# Antibody Fv mutations at an interface with 4-oxalocrotonate tautomerase

The target is 4-oxalocrotonate tautomerase: MPHIQIKLFKGKTEEEKQQLATELMKAAQKVLGLEDKSYSVAIEDFLPEEWKGEVYEKEIMAREDLLYKKPGYKM

The starting Fv, with heavy (HC) and light (LC) chains each numbered sequentially: VH: EVQLQQSGAELVRAGSSVKMSCKASGYTFENYYMNWVKQRPGQGLEWIGYIFPFFDDTKYNEKFKGKTTLTVDKSSSTAYMQLRSLTSEDSAVYFCARLSFSGSASFFDYWGQGTTLTVSS VL: DIQMTQTTSSLSASLGDRVTISCRASQDVKNFLNWYQQKPDGTVKLLIYYASNLHSGVPSRFSGSGSGTDYSLTISNLEQEDIATYFCQQNYANPQTFGGGTKLEIK

The two are predicted to dock like this:
Amino acid sequence: MPHIQIKLFKGKTEEEKQQLATELMKAAQKVLGLEDKSYSVAIEDFLPEEWKGEVYEKEIMAREDLLYKKPGYKM
Amino acid sequence: EVQLQQSGAELVRAGSSVKMSCKASGYTFENYYMNWVKQRPGQGLEWIGYIFPFFDDTKYNEKFKGKTTLTVDKSSSTAYMQLRSLTSEDSAVYFCARLSFSGSASFFDYWGQGTTLTVSS
Amino acid sequence: DIQMTQTTSSLSASLGDRVTISCRASQDVKNFLNWYQQKPDGTVKLLIYYASNLHSGVPSRFSGSGSGTDYSLTISNLEQEDIATYFCQQNYANPQTFGGGTKLEIK
Repeated sequence: MPHIQIKLFKGKTEEEKQQLATELMKAAQKVLGLEDKSYSVAIEDFLPEEWKGEVYEKEIMAREDLLYKKPGYKM
Repeated sequence: EVQLQQSGAELVRAGSSVKMSCKASGYTFENYYMNWVKQRPGQGLEWIGYIFPFFDDTKYNEKFKGKTTLTVDKSSSTAYMQLRSLTSEDSAVYFCARLSFSGSASFFDYWGQGTTLTVSS
Repeated sequence: DIQMTQTTSSLSASLGDRVTISCRASQDVKNFLNWYQQKPDGTVKLLIYYASNLHSGVPSRFSGSGSGTDYSLTISNLEQEDIATYFCQQNYANPQTFGGGTKLEIK
């Protein structure tokens, strides 16, 4: 039961978010081979001033051992 | 007090390029998308694209790809739009506009006064 | 691209009137629809965002309504300062697009 969660800065349109969700699910399905009903995709967006505290520190840097690709930036 | 102050009117020859500016004040410049909008005389508004100063991310309306380059100078809180290979079709008023948010909604809450571009043959 | 249609390009009304300006989208824009006012001197201001929310500082005689593909801006108790062109804008999808505008005149 894969669940994909994307956190990003505010500013993407609803159409872009739907396209992103669709493409992420497709990519996951190609590798994992499960049926469509097994997947869920959530998108949450943040203001730039929220990012450091809500995402960068709390999630990205809190569990660096879970990162398969590290950010190229520091905050 | 949020303000967007655009550069003055331009009269330029066809085939040349022009670079106009939008100086922002009263807010944290890098945290807001800066959008550009074209208005031809007696016509509606056309969205050109945006630049997000935080990462220098750009998005262009496909109609304006190849015509336009959006840049920023964070140190002066100024956004720039360059138009190249000018024709009479580029004669218009150009606005910069700041994108703001409320919940999931977004909108252009502050607009510059506009820069009038006249392209002569 | 999502086409935004304001079928009325020009509208004439009297002081104190109630006017409604229509905007139709070529597909459902899910209330991602804003209204802007452009004064005769060219200055542009936000009036309404997300179909019906009044922007801070905008007089309460302005209101927005609608959903799906059909949206409206209503100006009640029309005042001289309301002489302007009114544009709807969708930002549900890129490219963001505007209606052709409705020019309001006071007779």

All structures and effects on binding described here come from computed models of the complex, not from measurements.

## The HC aromatics and the LC loops

HC Tyr50→Ser + HC Phe101→Arg is predicted to impair binding severely. In the starting design, which remains the incumbent, Tyr50 in CDR-H2 hydrogen-bonds to target Lys12, and Phe101 in CDR-H3 lies against target Lys10, Gly11 and Leu47. The variant cannot be placed reliably. Serine may be too short, and arginine may be repelled by the lysines.

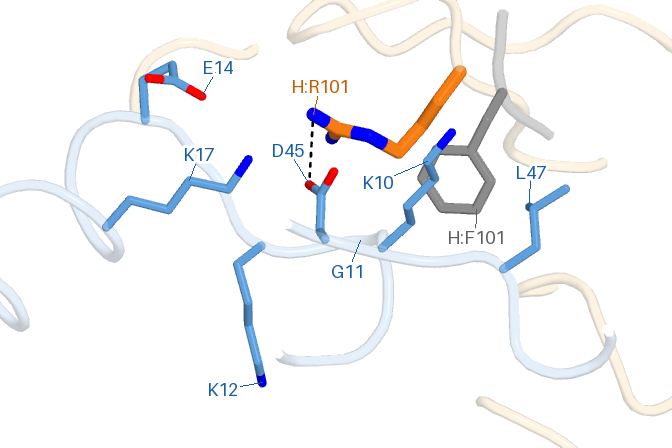
HC Phe101→Arg, with the old side chain in gray, the new one in orange, and target residues including Lys10, Gly11 and Leu47 in blue. Each close-up shows one of several predicted models, with close polar atoms joined by dashes; a bond that most other predictions lack is treated as absent in the text.

LC Ala93→Leu makes a far poorer predicted binder. The alanine, in CDR-L3, rests against target Glu15, and with leucine no dependable complex emerges. This suggests there is little room here beyond a methyl group.

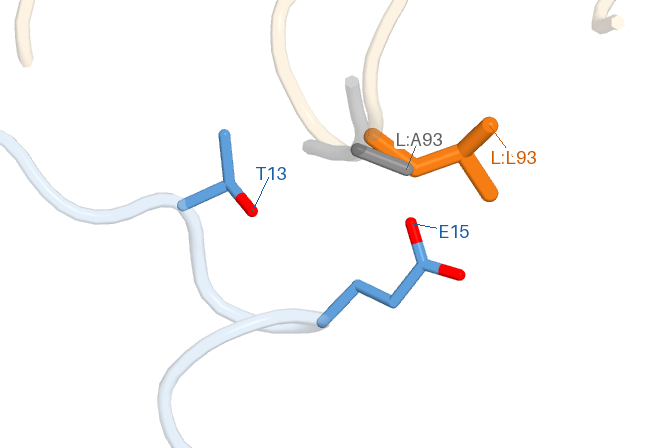
LC Ala93→Leu beside target Thr13 and Glu15.

LC Phe32→Tyr is expected to leave affinity about the same and is not kept. The CDR-L1 ring still meets target Glu14 and now hydrogen-bonds to it, while HC Asp57 gains a salt bridge to target Lys12. The contacts do not explain why these additions bring no benefit.

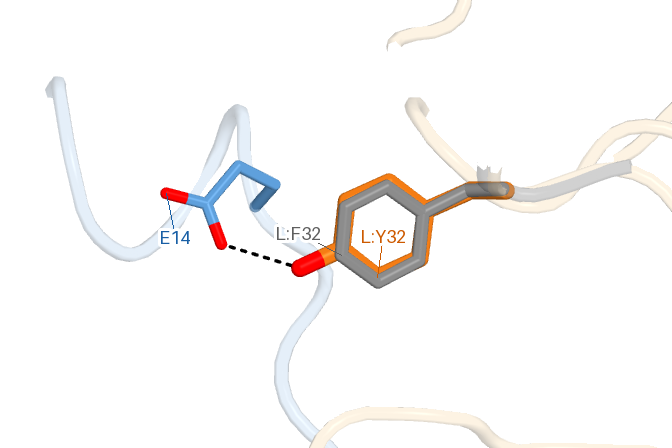
LC Phe32→Tyr beside target Glu14.

LC Tyr92→Phe leaves predicted binding essentially unchanged, so the incumbent stays. Either ring at this CDR-L3 position leans on target Glu14, with backbone-to-backbone hydrogen bonds to Glu14 and Glu15. Those bonds need no hydroxyl, which probably makes it dispensable.

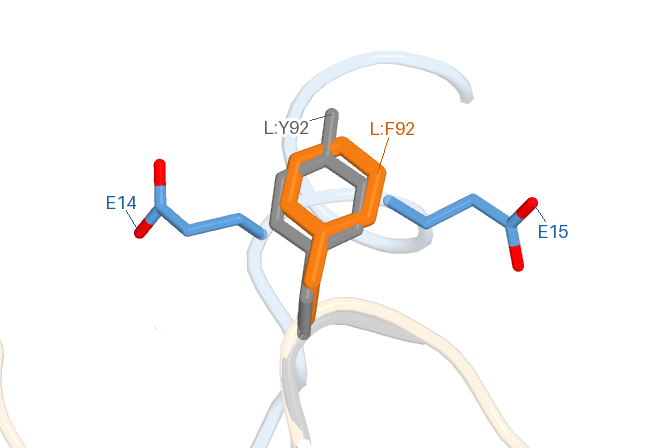
LC Tyr92→Phe with target Glu14 and Glu15.

## CDR-H2 and CDR-H3 alongside CDR-L3

HC Phe52→Leu + LC Ala93→Val is predicted to diminish binding. Phe52 in CDR-H2 covers target Phe9 and Pro48, ring-shaped partners that suit an aromatic face. The variant's placement is uncertain. Leucine may cover that patch less well, or valine may crowd target Glu15.

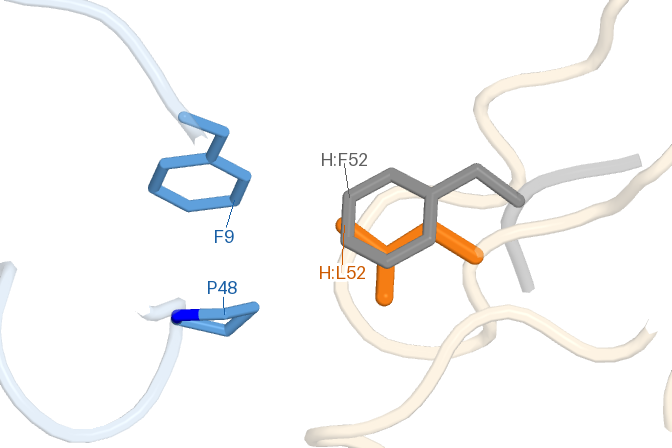
HC Phe52→Leu near target Phe9 and Pro48.

With HC Phe101→Asn + LC Tyr92→Thr, expected affinity falls sharply. Small polar groups replace the rings that meet target Lys10, Gly11 and Leu47 on the HC side and Glu14 on the LC side. No trustworthy arrangement results, and lost packing at either site could be responsible.

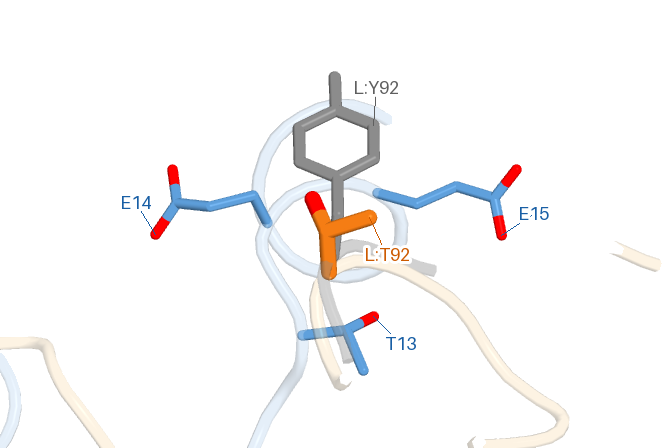
LC Tyr92→Thr with target Thr13, Glu14 and Glu15.

HC Phe101→Gln + LC Asn91→Ser is a much poorer predicted binder. In the incumbent, Asn91 in CDR-L3 only grazes target Thr13, so losing the more engaged Phe101 ring is the likelier cause. The variant has no reliable structure, however, and neither mutation is tested alone.

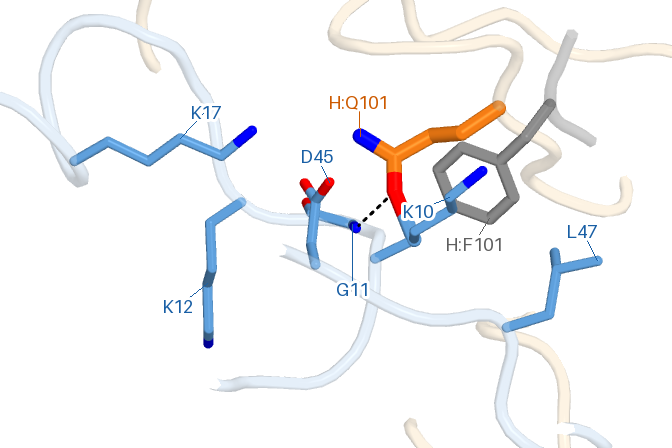
HC Phe101→Gln among target residues including Lys10, Gly11 and Leu47.

## Around target Lys10, Gly11 and Lys12

HC Asp57→Glu is predicted to improve binding and joins the incumbent. The aspartate in CDR-H2 has no consistent partner, whereas glutamate forms a salt bridge with target Lys12. An extra methylene apparently brings the same negative charge within easier reach of the lysine.

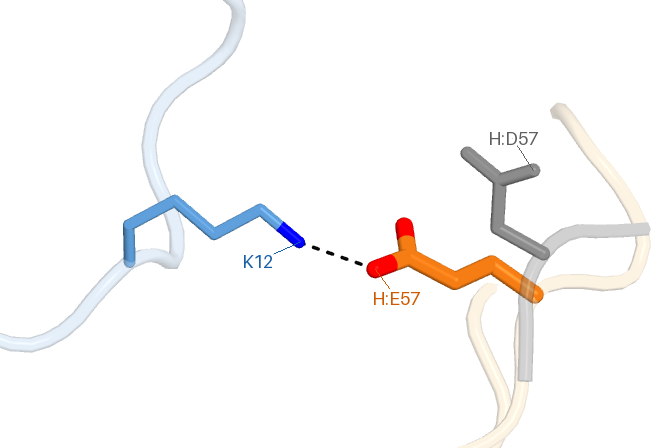
HC Asp57→Glu beside target Lys12.

HC Tyr33→Leu + HC Lys59→His is expected to reduce affinity greatly. Tyr33 in CDR-H1 lies over target Lys10 and Gly11 and hydrogen-bonds to the Lys10 backbone, while Lys59 in CDR-H2 forms a salt bridge with target Glu16. The new complex is poorly defined. Leucine's side chain cannot hydrogen-bond and histidine is mostly neutral, so both polar links may be lost.

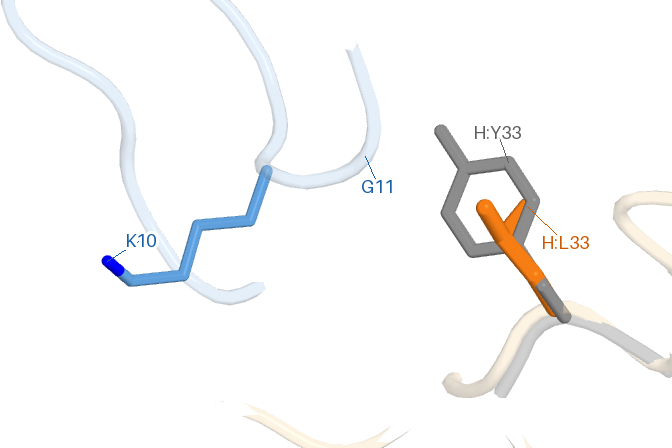
HC Tyr33→Leu with target Lys10 and Gly11.

HC Phe55→His + HC Phe101→Leu is predicted to diminish binding markedly. Phe55 in CDR-H2 contacts target Phe9 in the incumbent, but the variant settles into no credible binding mode. Histidine may be too polar for that neighbor, or leucine may be a poor substitute for a flat ring over target Gly11.

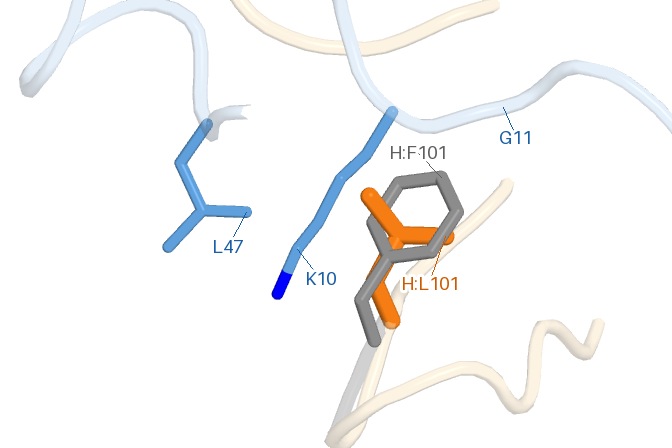
HC Phe101→Leu near target Lys10, Gly11 and Leu47.

HC Tyr33→Gln + LC Tyr92→Phe is a better predicted binder, and both mutations carry forward. Gln33 trades the tyrosine's packing and its bond to target Lys10 for a hydrogen bond to the Gly11 backbone. Phe92 keeps the earlier contacts. Since the LC mutation was neutral alone in the starting design, glutamine probably supplies the gain, its flexible amide suiting the accessible backbone at a glycine.

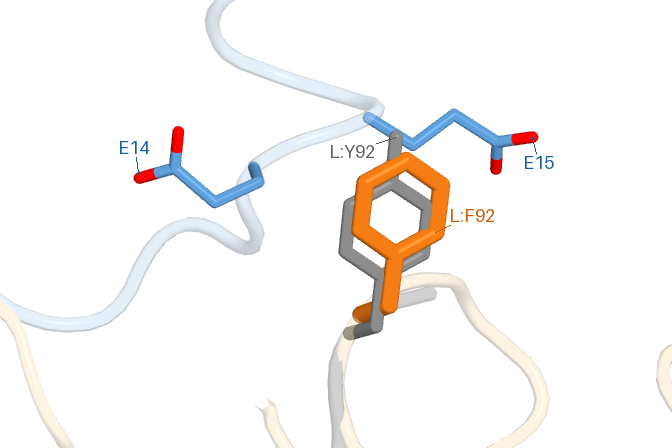
LC Tyr92→Phe beside target Glu14 and Glu15.

## Around target Pro48 and Glu49

HC Asn31→Tyr + HC Gln33→Asn is predicted to impair binding heavily. In this incumbent, Asn31 in CDR-H1 touches target Pro48 and hydrogen-bonds to Glu49. Tyr31 keeps only the proline contact, and Asn33, probably too short, merely brushes target Gly11. HC Tyr32 gains a hydrogen bond to Glu49, but HC Phe54 loses target Phe9 and Pro48, and HC Phe55 loses Phe9, suggesting a wider shift.

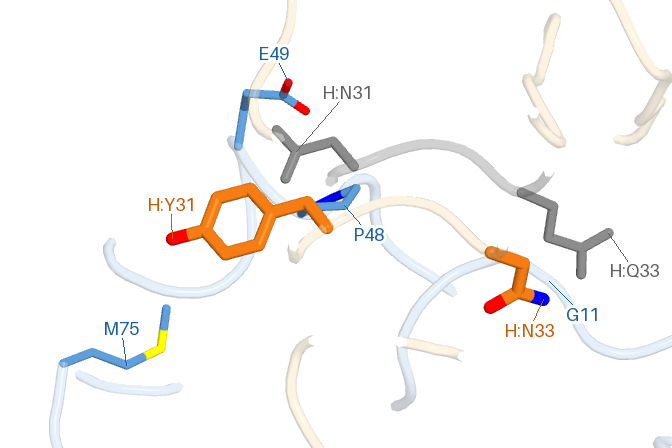
HC Asn31→Tyr + HC Gln33→Asn with target Gly11, Pro48, Glu49 and Met75.

HC Asn31→Lys yields a far poorer predicted binder. Lysine stays against target Pro48 but drops the hydrogen bond to Glu49 and forms no salt bridge, despite the complementary charge. Its length may be awkward at this site.

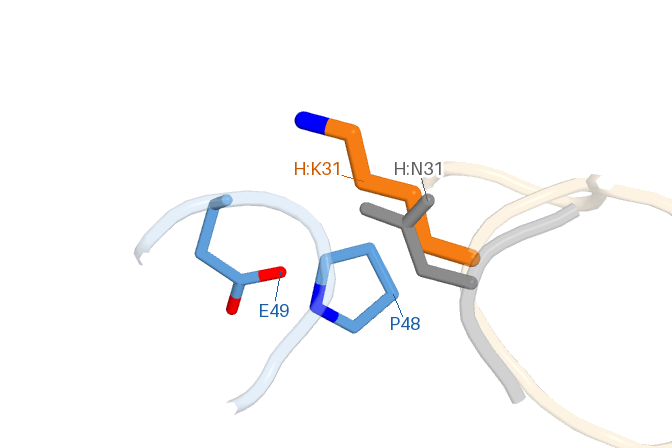
HC Asn31→Lys beside target Pro48 and Glu49.

HC Phe54→Thr is expected to reduce affinity substantially. The CDR-H2 ring spans target Phe9 and Pro48, whereas threonine reaches only Phe9. A new contact between HC Asn31 and target Glu49 does not compensate, which suggests that covering both rings matters.

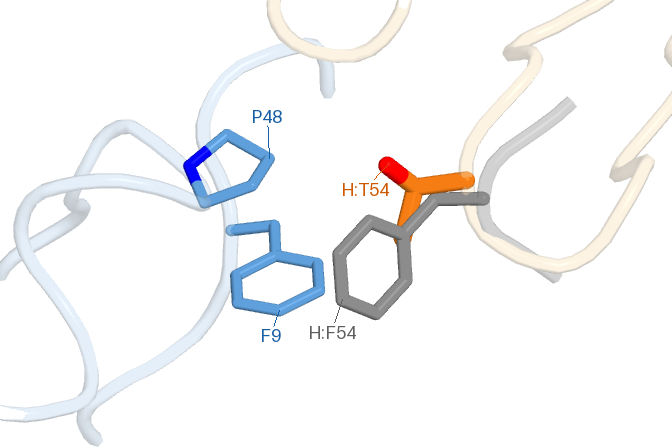
HC Phe54→Thr with target Phe9 and Pro48.

## The target's Phe9 to Glu15 stretch and its neighbors

HC Phe101→Trp + LC Phe92→His is predicted to diminish binding steeply. Both positions stay aromatic, yet the model cannot position the Fv with confidence. Tryptophan may be too bulky against target Lys10, Gly11 and Leu47, or histidine may sit less well against Glu14.

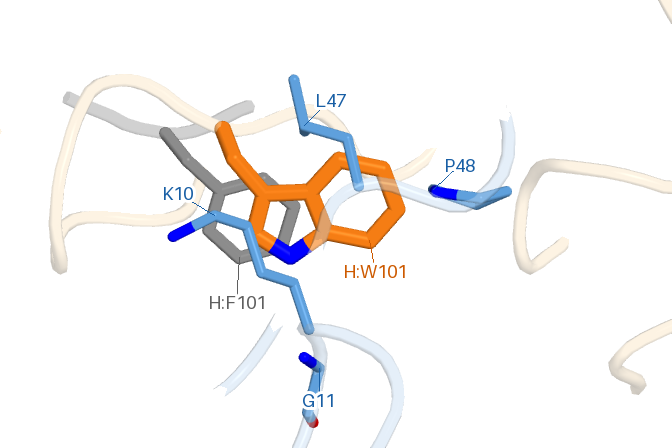
HC Phe101→Trp near target Lys10, Gly11, Leu47 and Pro48.

HC Gln33→Ile + LC Lys30→Arg is a poorer predicted binder. Arg30 in CDR-L1 forms a salt bridge with target Glu14, where lysine had no lasting contact. Ile33, however, loses the backbone hydrogen bond and only skims target Lys10 and Gly11. That loss plausibly outweighs the new charge pair.

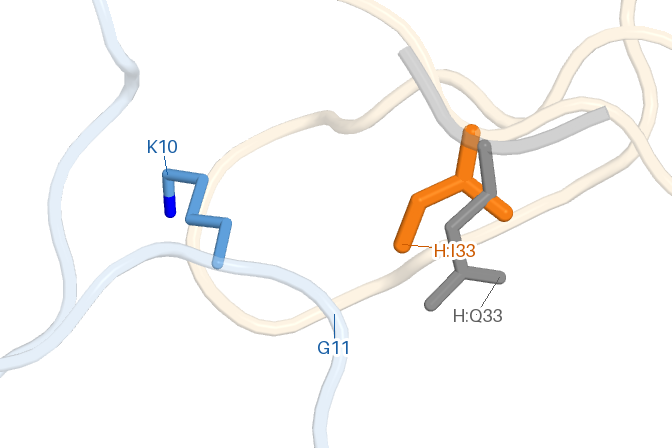
HC Gln33→Ile beside target Lys10 and Gly11.

HC Asn31→Asp + HC Phe55→Ile is predicted to boost binding and becomes the incumbent. Ile55 preserves the nonpolar contact with target Phe9, and HC Tyr32 now meets target Leu47. Asp31 still touches target Pro48, but exchanges the hydrogen bond to Glu49 for a normally unfavorable approach of like charges. The contacts do not clearly explain the gain, and neither mutation can be credited alone.

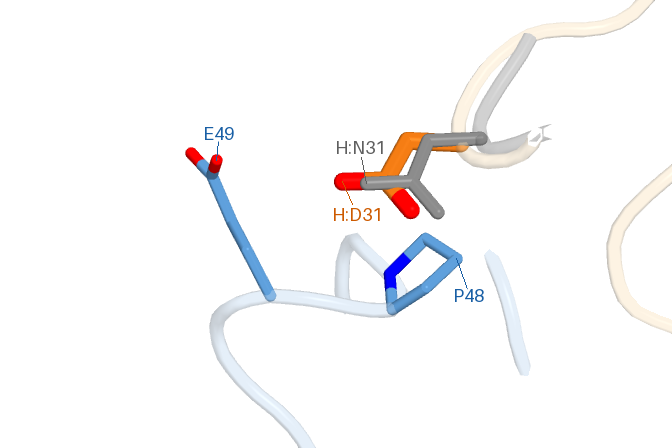
HC Asn31→Asp with target Pro48 and Glu49.

## The whole interface

The best design carries HC Asn31→Asp + HC Tyr33→Gln + HC Phe55→Ile + HC Asp57→Glu + LC Tyr92→Phe. It is a far better predicted binder than the starting Fv, with an interface modelled at moderate confidence.

Its sequence: VH: EVQLQQSGAELVRAGSSVKMSCKASGYTFEDYQMNWVKQRPGQGLEWIGYIFPFIDETKYNEKFKGKTTLTVDKSSSTAYMQLRSLTSEDSAVYFCARLSFSGSASFFDYWGQGTTLTVSS VL: DIQMTQTTSSLSASLGDRVTISCRASQDVKNFLNWYQQKPDGTVKLLIYYASNLHSGVPSRFSGSGSGTDYSLTISNLEQEDIATYFCQQNFANPQTFGGGTKLEIK

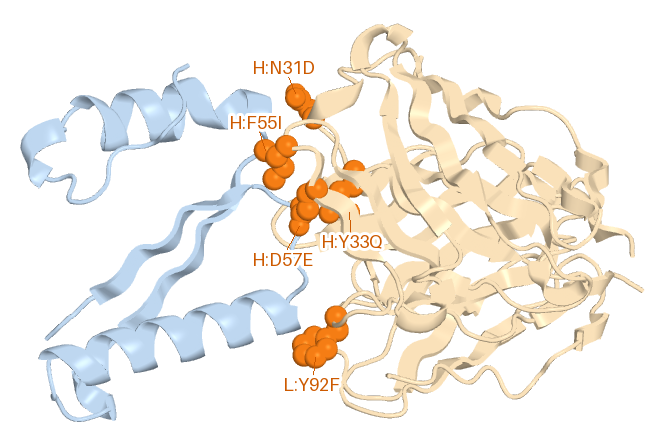
The final complex, with the target in pale blue, the binder in pale orange, and side chains that differ from the start as orange spheres.

On the target's nonpolar surface, the predictions favor phenylalanines at HC 52 and HC 54 over Phe9 and Pro48, with the clearest evidence at HC 54. A hydrophobic neighbor at HC 55 need not be aromatic. Phenylalanine is also the safest choice at HC 101, against target Lys10, Gly11 and Leu47, although every replacement there came with a second mutation.

Among polar contacts, they favor side chains with enough reach: glutamine at HC 33 for the target's Gly11 backbone, glutamate at HC 57 for Lys12, and the retained lysine at HC 59 for Glu16. Along target Glu14 and Glu15, phenylalanine or tyrosine serves at LC 32 and LC 92, with alanine at LC 93.

The predictions argue against enlarging LC 93, shrinking HC 54, or placing long or bulky residues at HC 31, where asparagine and aspartate fit. More tentatively, they disfavor aliphatic or shorter side chains at HC 33. An added hydrogen bond or salt bridge does not by itself ensure a better predicted binder.